# A nanobody against sirohydrochlorin cobaltochelatase: review of variants

The nanobody covered a helical stretch, the neighbouring strand and the loop joining them on sirohydrochlorin cobaltochelatase from Alteromonadaceae. All structures and outcomes here were computed rather than measured, with each substitution judged from a predicted interface.

Target sequence: MKALLVVAHGSRRPQSNQEVVELAKQLAEKLSHYSQVHAAFLELVEPTIPQQIERCYQAGAKQITLYPHFLAAGTHVVNDLPRIIEQATNEHPDLTIELLPHLGGFDGLAEYISQAL

Starting nanobody (VHH): QVQLVETGGGLVQPGGSLRLSCTASGFTFSSYNMNWVRQAPGKGLEWLSGIMAISGFKSYADSVKGRFTISRDNAKNTLYLQMNSLQPDDTAVYFCARGPGNHWSRNVDAFLYWGQGTQVTVSS

The predicted pose of the binder on its target:
Amino acid sequence: MKALLVVAHGSRRPQSNQEVVELAKQLAEKLSHYSQVHAAFLELVEPTIPQQIERCYQAGAKQITLYPHFLAAGTHVVNDLPRIIEQATNEHPDLTIELLPHLGGFDGLAEYISQAL
Amino acid sequence: QVQLVETGGGLVQPGGSLRLSCTASGFTFSSYNMNWVRQAPGKGLEWLSGIMAISGFKSYADSVKGRFTISRDNAKNTLYLQMNSLQPDDTAVYFCARGPGNHWSRNVDAFLYWGQGTQVTVSS
């Protein structure tokens, strides 16, 4: 079973966090190959990324994909996500975690934006 | 076709150092997580270290942390393992292994592409 986490920084502004939750919900409706699609937050709000990894693993996911929903890869994001991945795979040796490029690093982003212009 | 070729093994005295190299071909090296694994005589495979493609983040098994350093040179399609303070129980065949796609795992059963290995012997 495979899970997808839409990862964001977390914000004291609830509306920002709700946008990430709504994106995860829309992706769950569009993607049939993931048994779970959830938002997860690096800081400030729950569910945190380690919490969501653990929940998905306990629900049977042996493969988890992290999509960093960030416009640019900051130093903390680049270091923090790999550290979280390392810790989860140390705790659960049969777990495999894919880290995708962040949003701003997606091939095809310019093409998608151009279609709206 | 995917190829991984390890070099740099040999005989070394306790406390000595060696640097292993793994030259990769047949795939886009910079896109893959890479790993070092060893097999001591009569023992199973032991994951030692990995390096993530996207971030360059390095991880180590407790048994080698502080003594071994993984690195990569994407321009030369080469993975390295610097081994310092070697002890007799570091004697093993050392393999480089390509991770499963861009997925991070320390589970050696998930690795599908391996080098042939290079022998490291630590003895007086």
């Amino acid at each position: 079973m495979k899970a997808l986490l839409v990862v964001a920084h977390g914000s004291r502004r609830p509306q920002s966090n709700q946008e990430v939750v709504e994106l995860a919900k829309q992706l769950a409706e569009k993607l049939s190959h993931y048994s779970q699609v959830h938002a997860a937050f690096l800081e400030l709000v729950e569910p945190t990324i380690p919490q969501q990894i653990e929940r998905c693993y306990q629900a049977g996911a042996k493969q988890i994909t992290l999509y960093p929903h960030f416009l640019a890869a900051g130093t903390h994001v680049v270091n923090d996500l790999p550290r979280i991945i390392e810790q989860a795979t140390n705790e659960h040796p049969d777990l495999t975690i894919e880290l995708l490029p962040h949003l701003g690093g997606f091939d095809g982003l310019a093409e998608y934006i151009s279609q709206a212009l | 076709q995917v190829q991984l070729v390890e070099t740099g093994g040999g005989l070394v005295q306790p406390g000595g150092s060696l640097r292993l190299s793994c030259t990769a071909s047949g795939f886009t090296f910079s896109s893959y997580n890479m790993n070092w694994v060893r097999q001591a005589p009569g023992k199973g495979l032991e994951w030692l270290s990995g390096i993530m493609a996207i971030s360059g983040f390095k991880s180590y098994a407790d048994s080698v942390k502080g003594r071994f350093t993984i690195s990569r040179d994407n321009a030369k399609n080469t993975l390295y393992l610097q081994m310092n303070s070697l002890q007799p129980d570091d004697t093993a065949v050392y393999f480089c292994a390509r991770g499963p796609g861009n997925h991070w795992s320390r589970n050696v059963d998930a690795f599908l592409y391996w080098g042939q290995g290079t022998q490291v012997t630590v003895s007086s």

Residues are numbered sequentially along each chain, not by an antibody scheme. At the start, binder CDR2 residues M52, F57 and S59 lay against the target helix around P82 and E86, while binder I54 touched target L99. CDR3 residues 102 to 106 spanned the target's T96–E98 strand and helix residues I85, T89 and N90. Each variant was made from the best design so far, called the parent sequence.

## N102G

With the binder carrying N102G, its predicted affinity rose. The asparagine had packed against and hydrogen-bonded to target E98, which glycine only grazed. Binder H103 gained a hydrogen bond to the E98 backbone and binder S55 met target V78, although binder R106 lost its bond to target N90. Glycine's small size and flexibility may have let CDR3 settle against the strand. N102G was carried forward.

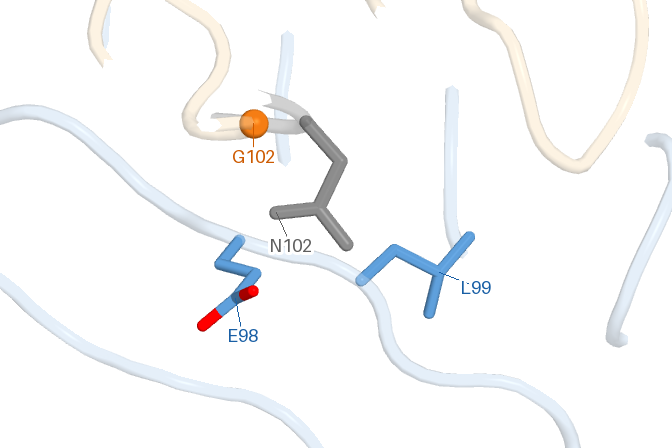
N102G beside target E98 and L99, with the old side chain in gray, the new residue in orange and target residues in blue. These views use one predicted model apiece and draw its polar contacts as dashes; the description keeps to bonds found in a majority of the models.

## M52L+G102E+N107R

M52L+G102E+N107R gave what was likely a far poorer binder than the parent sequence. Binder M52 had rested on target P82 and I85, and binder N107 had bonded to the target P93 backbone. The variant could not be placed reliably. A glutamate near target E98 could cause repulsion, but none of the three substitutions could be singled out.

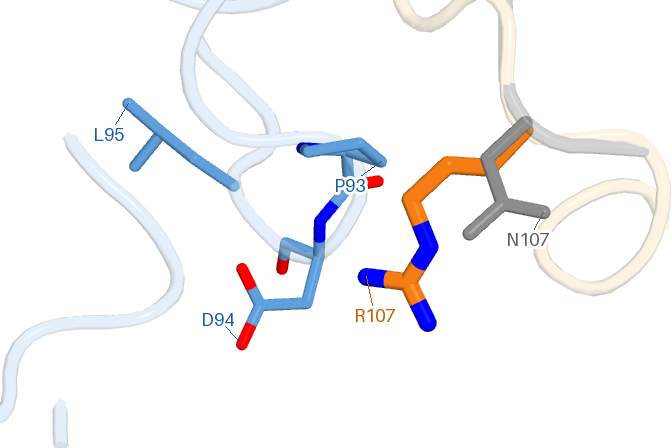
N107R, overlaid on the parent's pose, near target P93, D94 and L95.

## S55G+H103E+W104Y

Modelled engagement of the target by the S55G+H103E+W104Y variant waned. Tyrosine preserved the tryptophan's packing on target I85 and T89 and its backbone bond with I97. Binder H103 had touched target Q63 and T96 through E98, whereas glutamate reached only T96, perhaps repelled by E98. Binder G55 kept little contact with target V78, so the losses were spread over both loops.

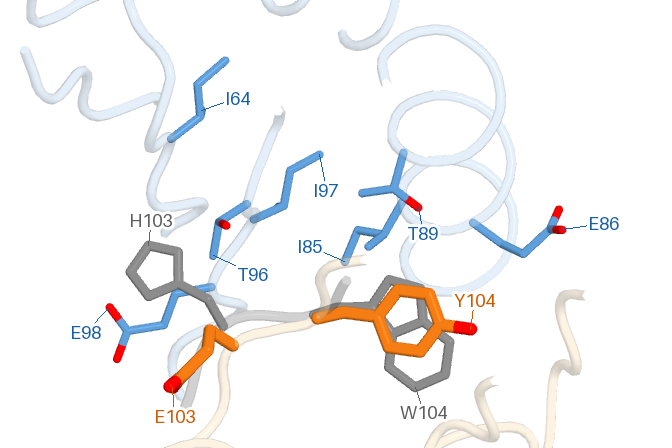
W104Y and H103E against target I85, T89 and the T96–E98 strand.

## I54V+H103R+S105K

The binder was changed by I54V+H103R+S105K, and a large impairment of predicted binding followed. No dependable pose emerged. Valine shortened a side chain that had reached target L99 and P101. Arginine and lysine put long, positive side chains by the target's strand and P93–L95 loop, where they may have been hard to accommodate together.

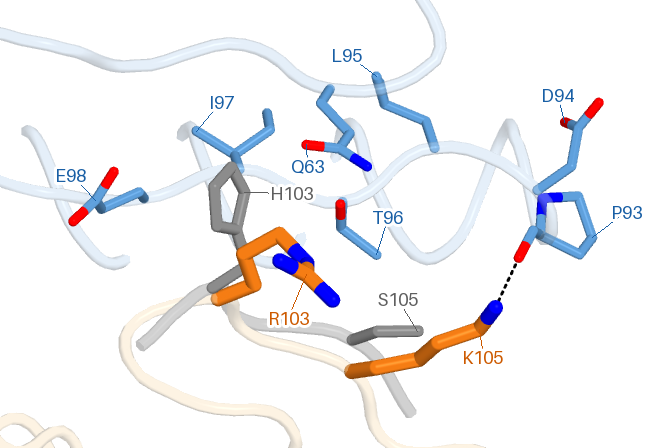
H103R and S105K near target Q63 and residues P93 through E98.

## I54G+S55G+H103L

There was reason to expect that I54G+S55G+H103L made binding much weaker. The complex had no well-defined arrangement. The glycines removed side chains that had met target L99, P101 and V78, and probably loosened CDR2. Leucine also lacked the polar ring of binder H103, a residue that had hydrogen-bonded to the target strand.

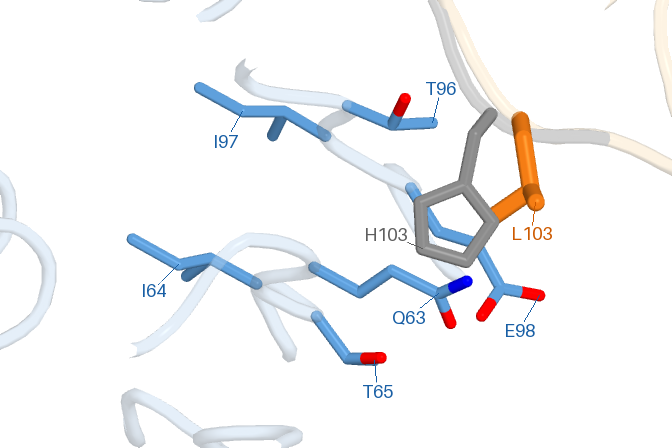
H103L beside target Q63, T96, I97 and E98.

## F57V+H103F+R106H

When the binder carried F57V+H103F+R106H, its predicted affinity fell sharply, and its position became uncertain. Binder F57 had covered target P82, R83 and E86, a span probably too wide for valine. Phenylalanine at binder position 103 kept a ring but could make no side-chain hydrogen bonds. Binder R106 had only brushed target N90, leaving less contact to lose.

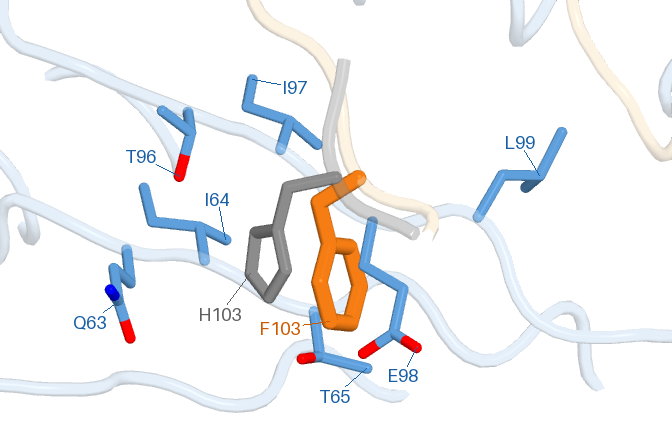
H103F, overlaid on the parent's pose, near target Q63 and T96 through L99.

## M52F+G99S

M52F+G99S left the binder likely on par with the parent sequence, which was retained. Phenylalanine kept methionine's contacts with target P82 and I85 and added E86. Binder S99 made no lasting target contact, but binder G102 and S105 gained hydrogen bonds to target L99 and T96, respectively. These gains may have been offset by binder I54 leaving target L99 and P101.

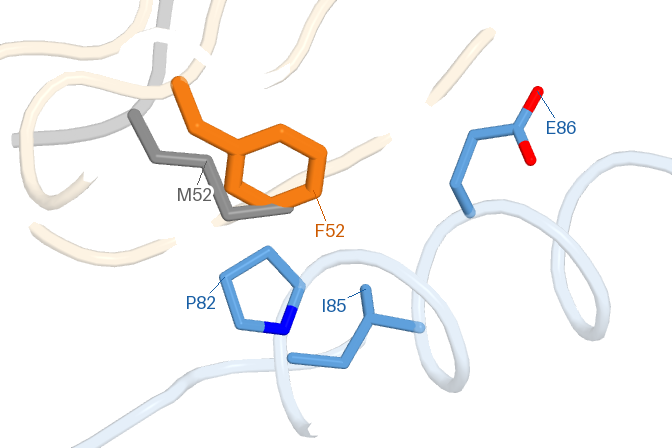
M52F against target P82, I85 and E86.

## M52F

With M52F alone, computed engagement of the target waned greatly. The ring touched target P82 and I85, as methionine had. Binder H103 lost its contact with target Q63 and its bond to T96, while binder R106 regained its bond to target N90. These shifts did not explain so large a drop. Comparison with the preceding variant suggested that G99S had compensated indirectly, perhaps through the shape of CDR3.

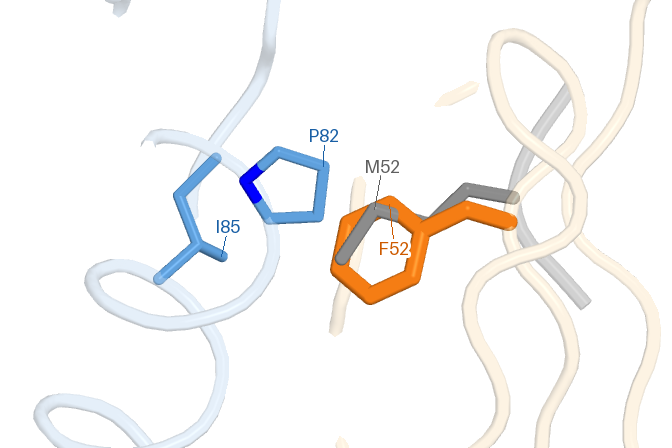
M52F beside target P82 and I85.

## G101L+N107H

The binder was changed by G101L+N107H, and predicted binding was enhanced. Where asparagine had bonded only to the target P93 backbone, histidine packed on P93 and D94 and hydrogen-bonded to the D94 backbone and to T96. Binder L101 just reached target E98, and binder G102 paired backbones with target L99. The histidine's fit to the target loop was a plausible cause, but leucine may also have shaped CDR3. Both substitutions joined the parent sequence.

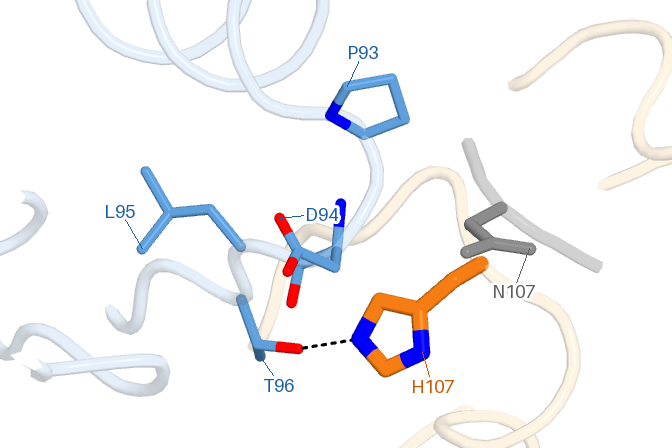
N107H beside target P93, D94, L95 and T96.

## M52W+W104S

M52W+W104S was expected to make binding much weaker. Binder W104 had bridged the target's helix and strand through I85, T89 and I97, whereas serine held no stable contact. The nanobody adopted another pose, with W52 away from the helix and against target E98, L100 and P101. Either the lost ring or the added bulk could have displaced it.

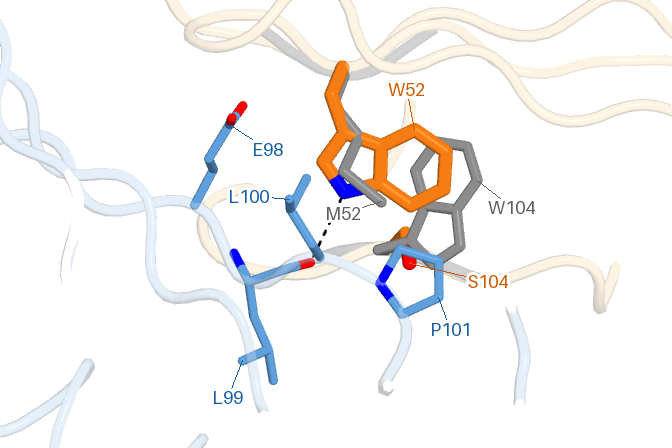
M52W and W104S near target E98 through P101, with the parent overlaid on the variant's pose.

## F57I

Once the binder carried F57I, its predicted affinity fell steeply. This single substitution left no trustworthy pose. Isoleucine is also hydrophobic, so the target's P82, R83 and E86 patch seemed to need the breadth and flatness of a ring.

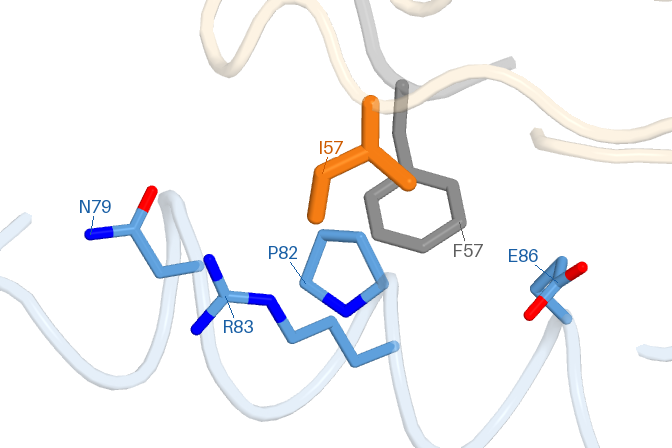
F57I beside target N79, P82, R83 and E86.

## S105Q+R106L+H107R

S105Q+R106L+H107R likely produced a far poorer binder than the parent sequence, and no convincing complex formed. The three original residues had hydrogen-bonded to target T96, N90 and the D94 backbone. Leucine removed a polar side chain and its neighbours both grew longer, which together probably disrupted that network.

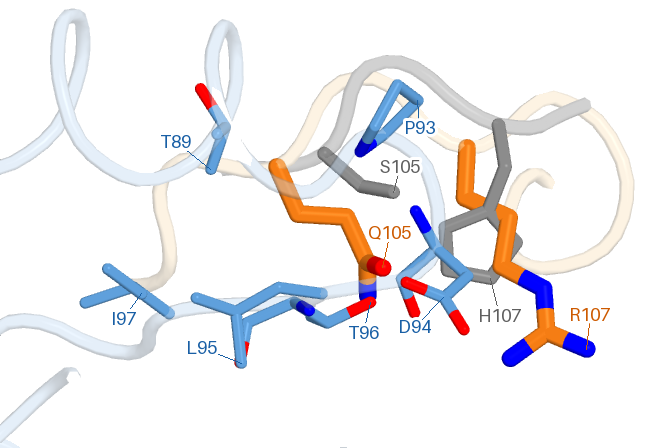
H107R and S105Q, overlaid on the parent's pose, near target T89 and P93 through I97.

## W104T

Predicted engagement of the target by the W104T variant dropped markedly, with no settled placement. Threonine was presumably too short to replace tryptophan's packing on target I85 and T89 or its hydrogen bond to T89. That packing may also have supported the backbone bond to target I97.

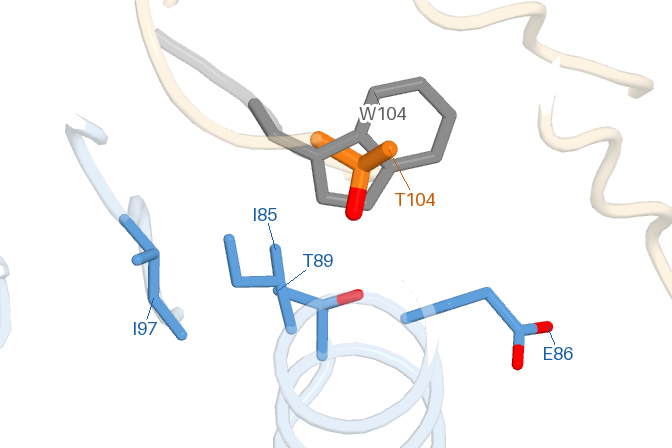
W104T, overlaid on the parent's pose, near target I85, E86, T89 and I97.

## S59K+R106T+H107G

The binder was changed by S59K+R106T+H107G, and modelled binding was severely impaired. Binder S59 had hydrogen-bonded to target E86. Lysine formed no salt bridge there and, in a different pose, met target G105 and D107 instead. Binder T106 and G107 kept none of the earlier contacts around target N90 and P93, a loss that may have released CDR3.

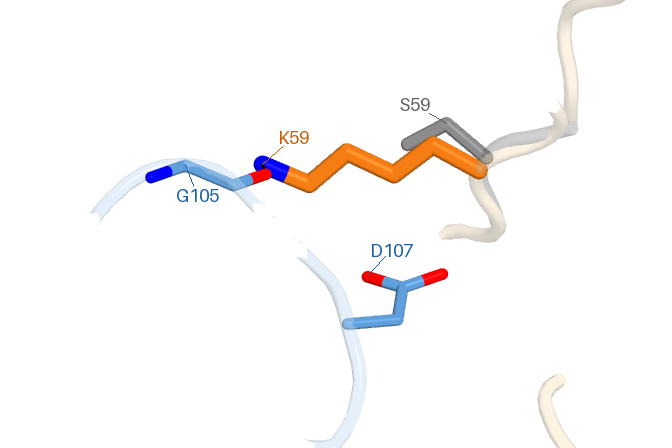
S59K near target G105 and D107, with the parent overlaid on the variant's pose.

## S55Y+F57H+H103R

There was reason to expect weaker binding from S55Y+F57H+H103R. Tyrosine extended beyond target V78 to V77, L99 and H102, and arginine touched more of the strand than histidine had. Binder H57 hydrogen-bonded to target E86 but packed only on P82, and binder G102 lost its backbone bond to target L99. The added contacts apparently did not make up for reduced helix packing and strand pairing.

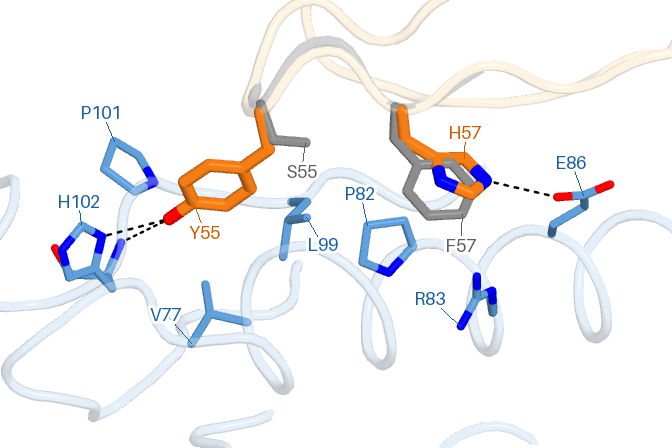
S55Y and F57H near target V77, P82, E86, L99 and H102, with the parent overlaid on the variant's pose.

## M52F+V108P+L112D

With the binder carrying M52F+V108P+L112D, its predicted affinity rose. Phenylalanine covered target P82, I85 and E86 just as methionine had, while binder F57 lost touch with P82. Binder positions 108 and 112 made no persistent target contact before or after, so the contacts did not explain the gain. Proline may have stiffened CDR3, but no variant isolated it. All three substitutions were kept.

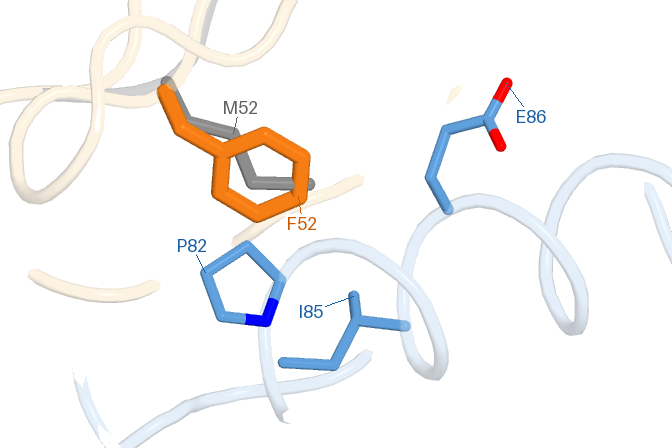
M52F against target helix residues P82, I85 and E86.

## What this target wants from a binder

The best design combined M52F+G101L+N102G+N107H+V108P+L112D and was predicted to bind far better than the start.

Final sequence: QVQLVETGGGLVQPGGSLRLSCTASGFTFSSYNMNWVRQAPGKGLEWLSGIFAISGFKSYADSVKGRFTISRDNAKNTLYLQMNSLQPDDTAVYFCARGPLGHWSRHPDAFDYWGQGTQVTVSS

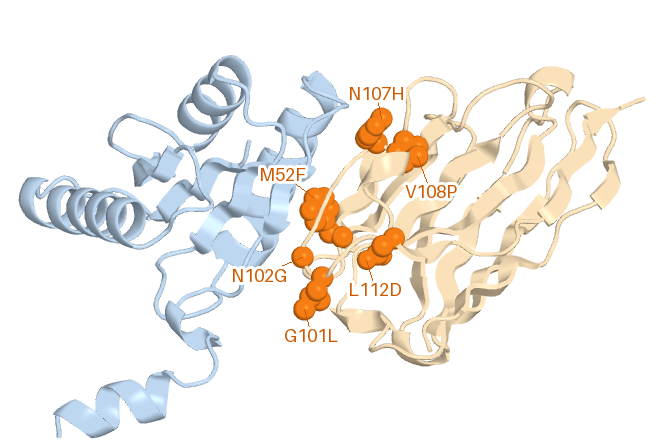
The final complex, with the target in pale blue, the binder in pale orange and side chains that differ from the start as orange spheres.

The predictions favored two aromatic anchors, each supported by a single substitution: binder W104 on target I85 and T89, and binder F57 on target R83 and E86. Binder position 52 suited a hydrophobic side chain against target P82 and I85, either methionine or, only with accompanying CDR3 changes, phenylalanine.

Along the target strand, they favored glycine at binder position 102 and backbone pairing with target I97 and L99. Evidence for the polar positions came only from combined substitutions. It supported keeping binder H103 and S105 by target T96, binder S59 by target E86 and binder R106 by target N90. Binder H107 met the target's P93–D94 loop when introduced, although it was not among the final model's main contacts.

The predictions argued against shrinking either anchor to a branched side chain, against adding M52F alone and, less directly, against crowding CDR3 with new charged residues or trading backbone pairing for extra side-chain contacts.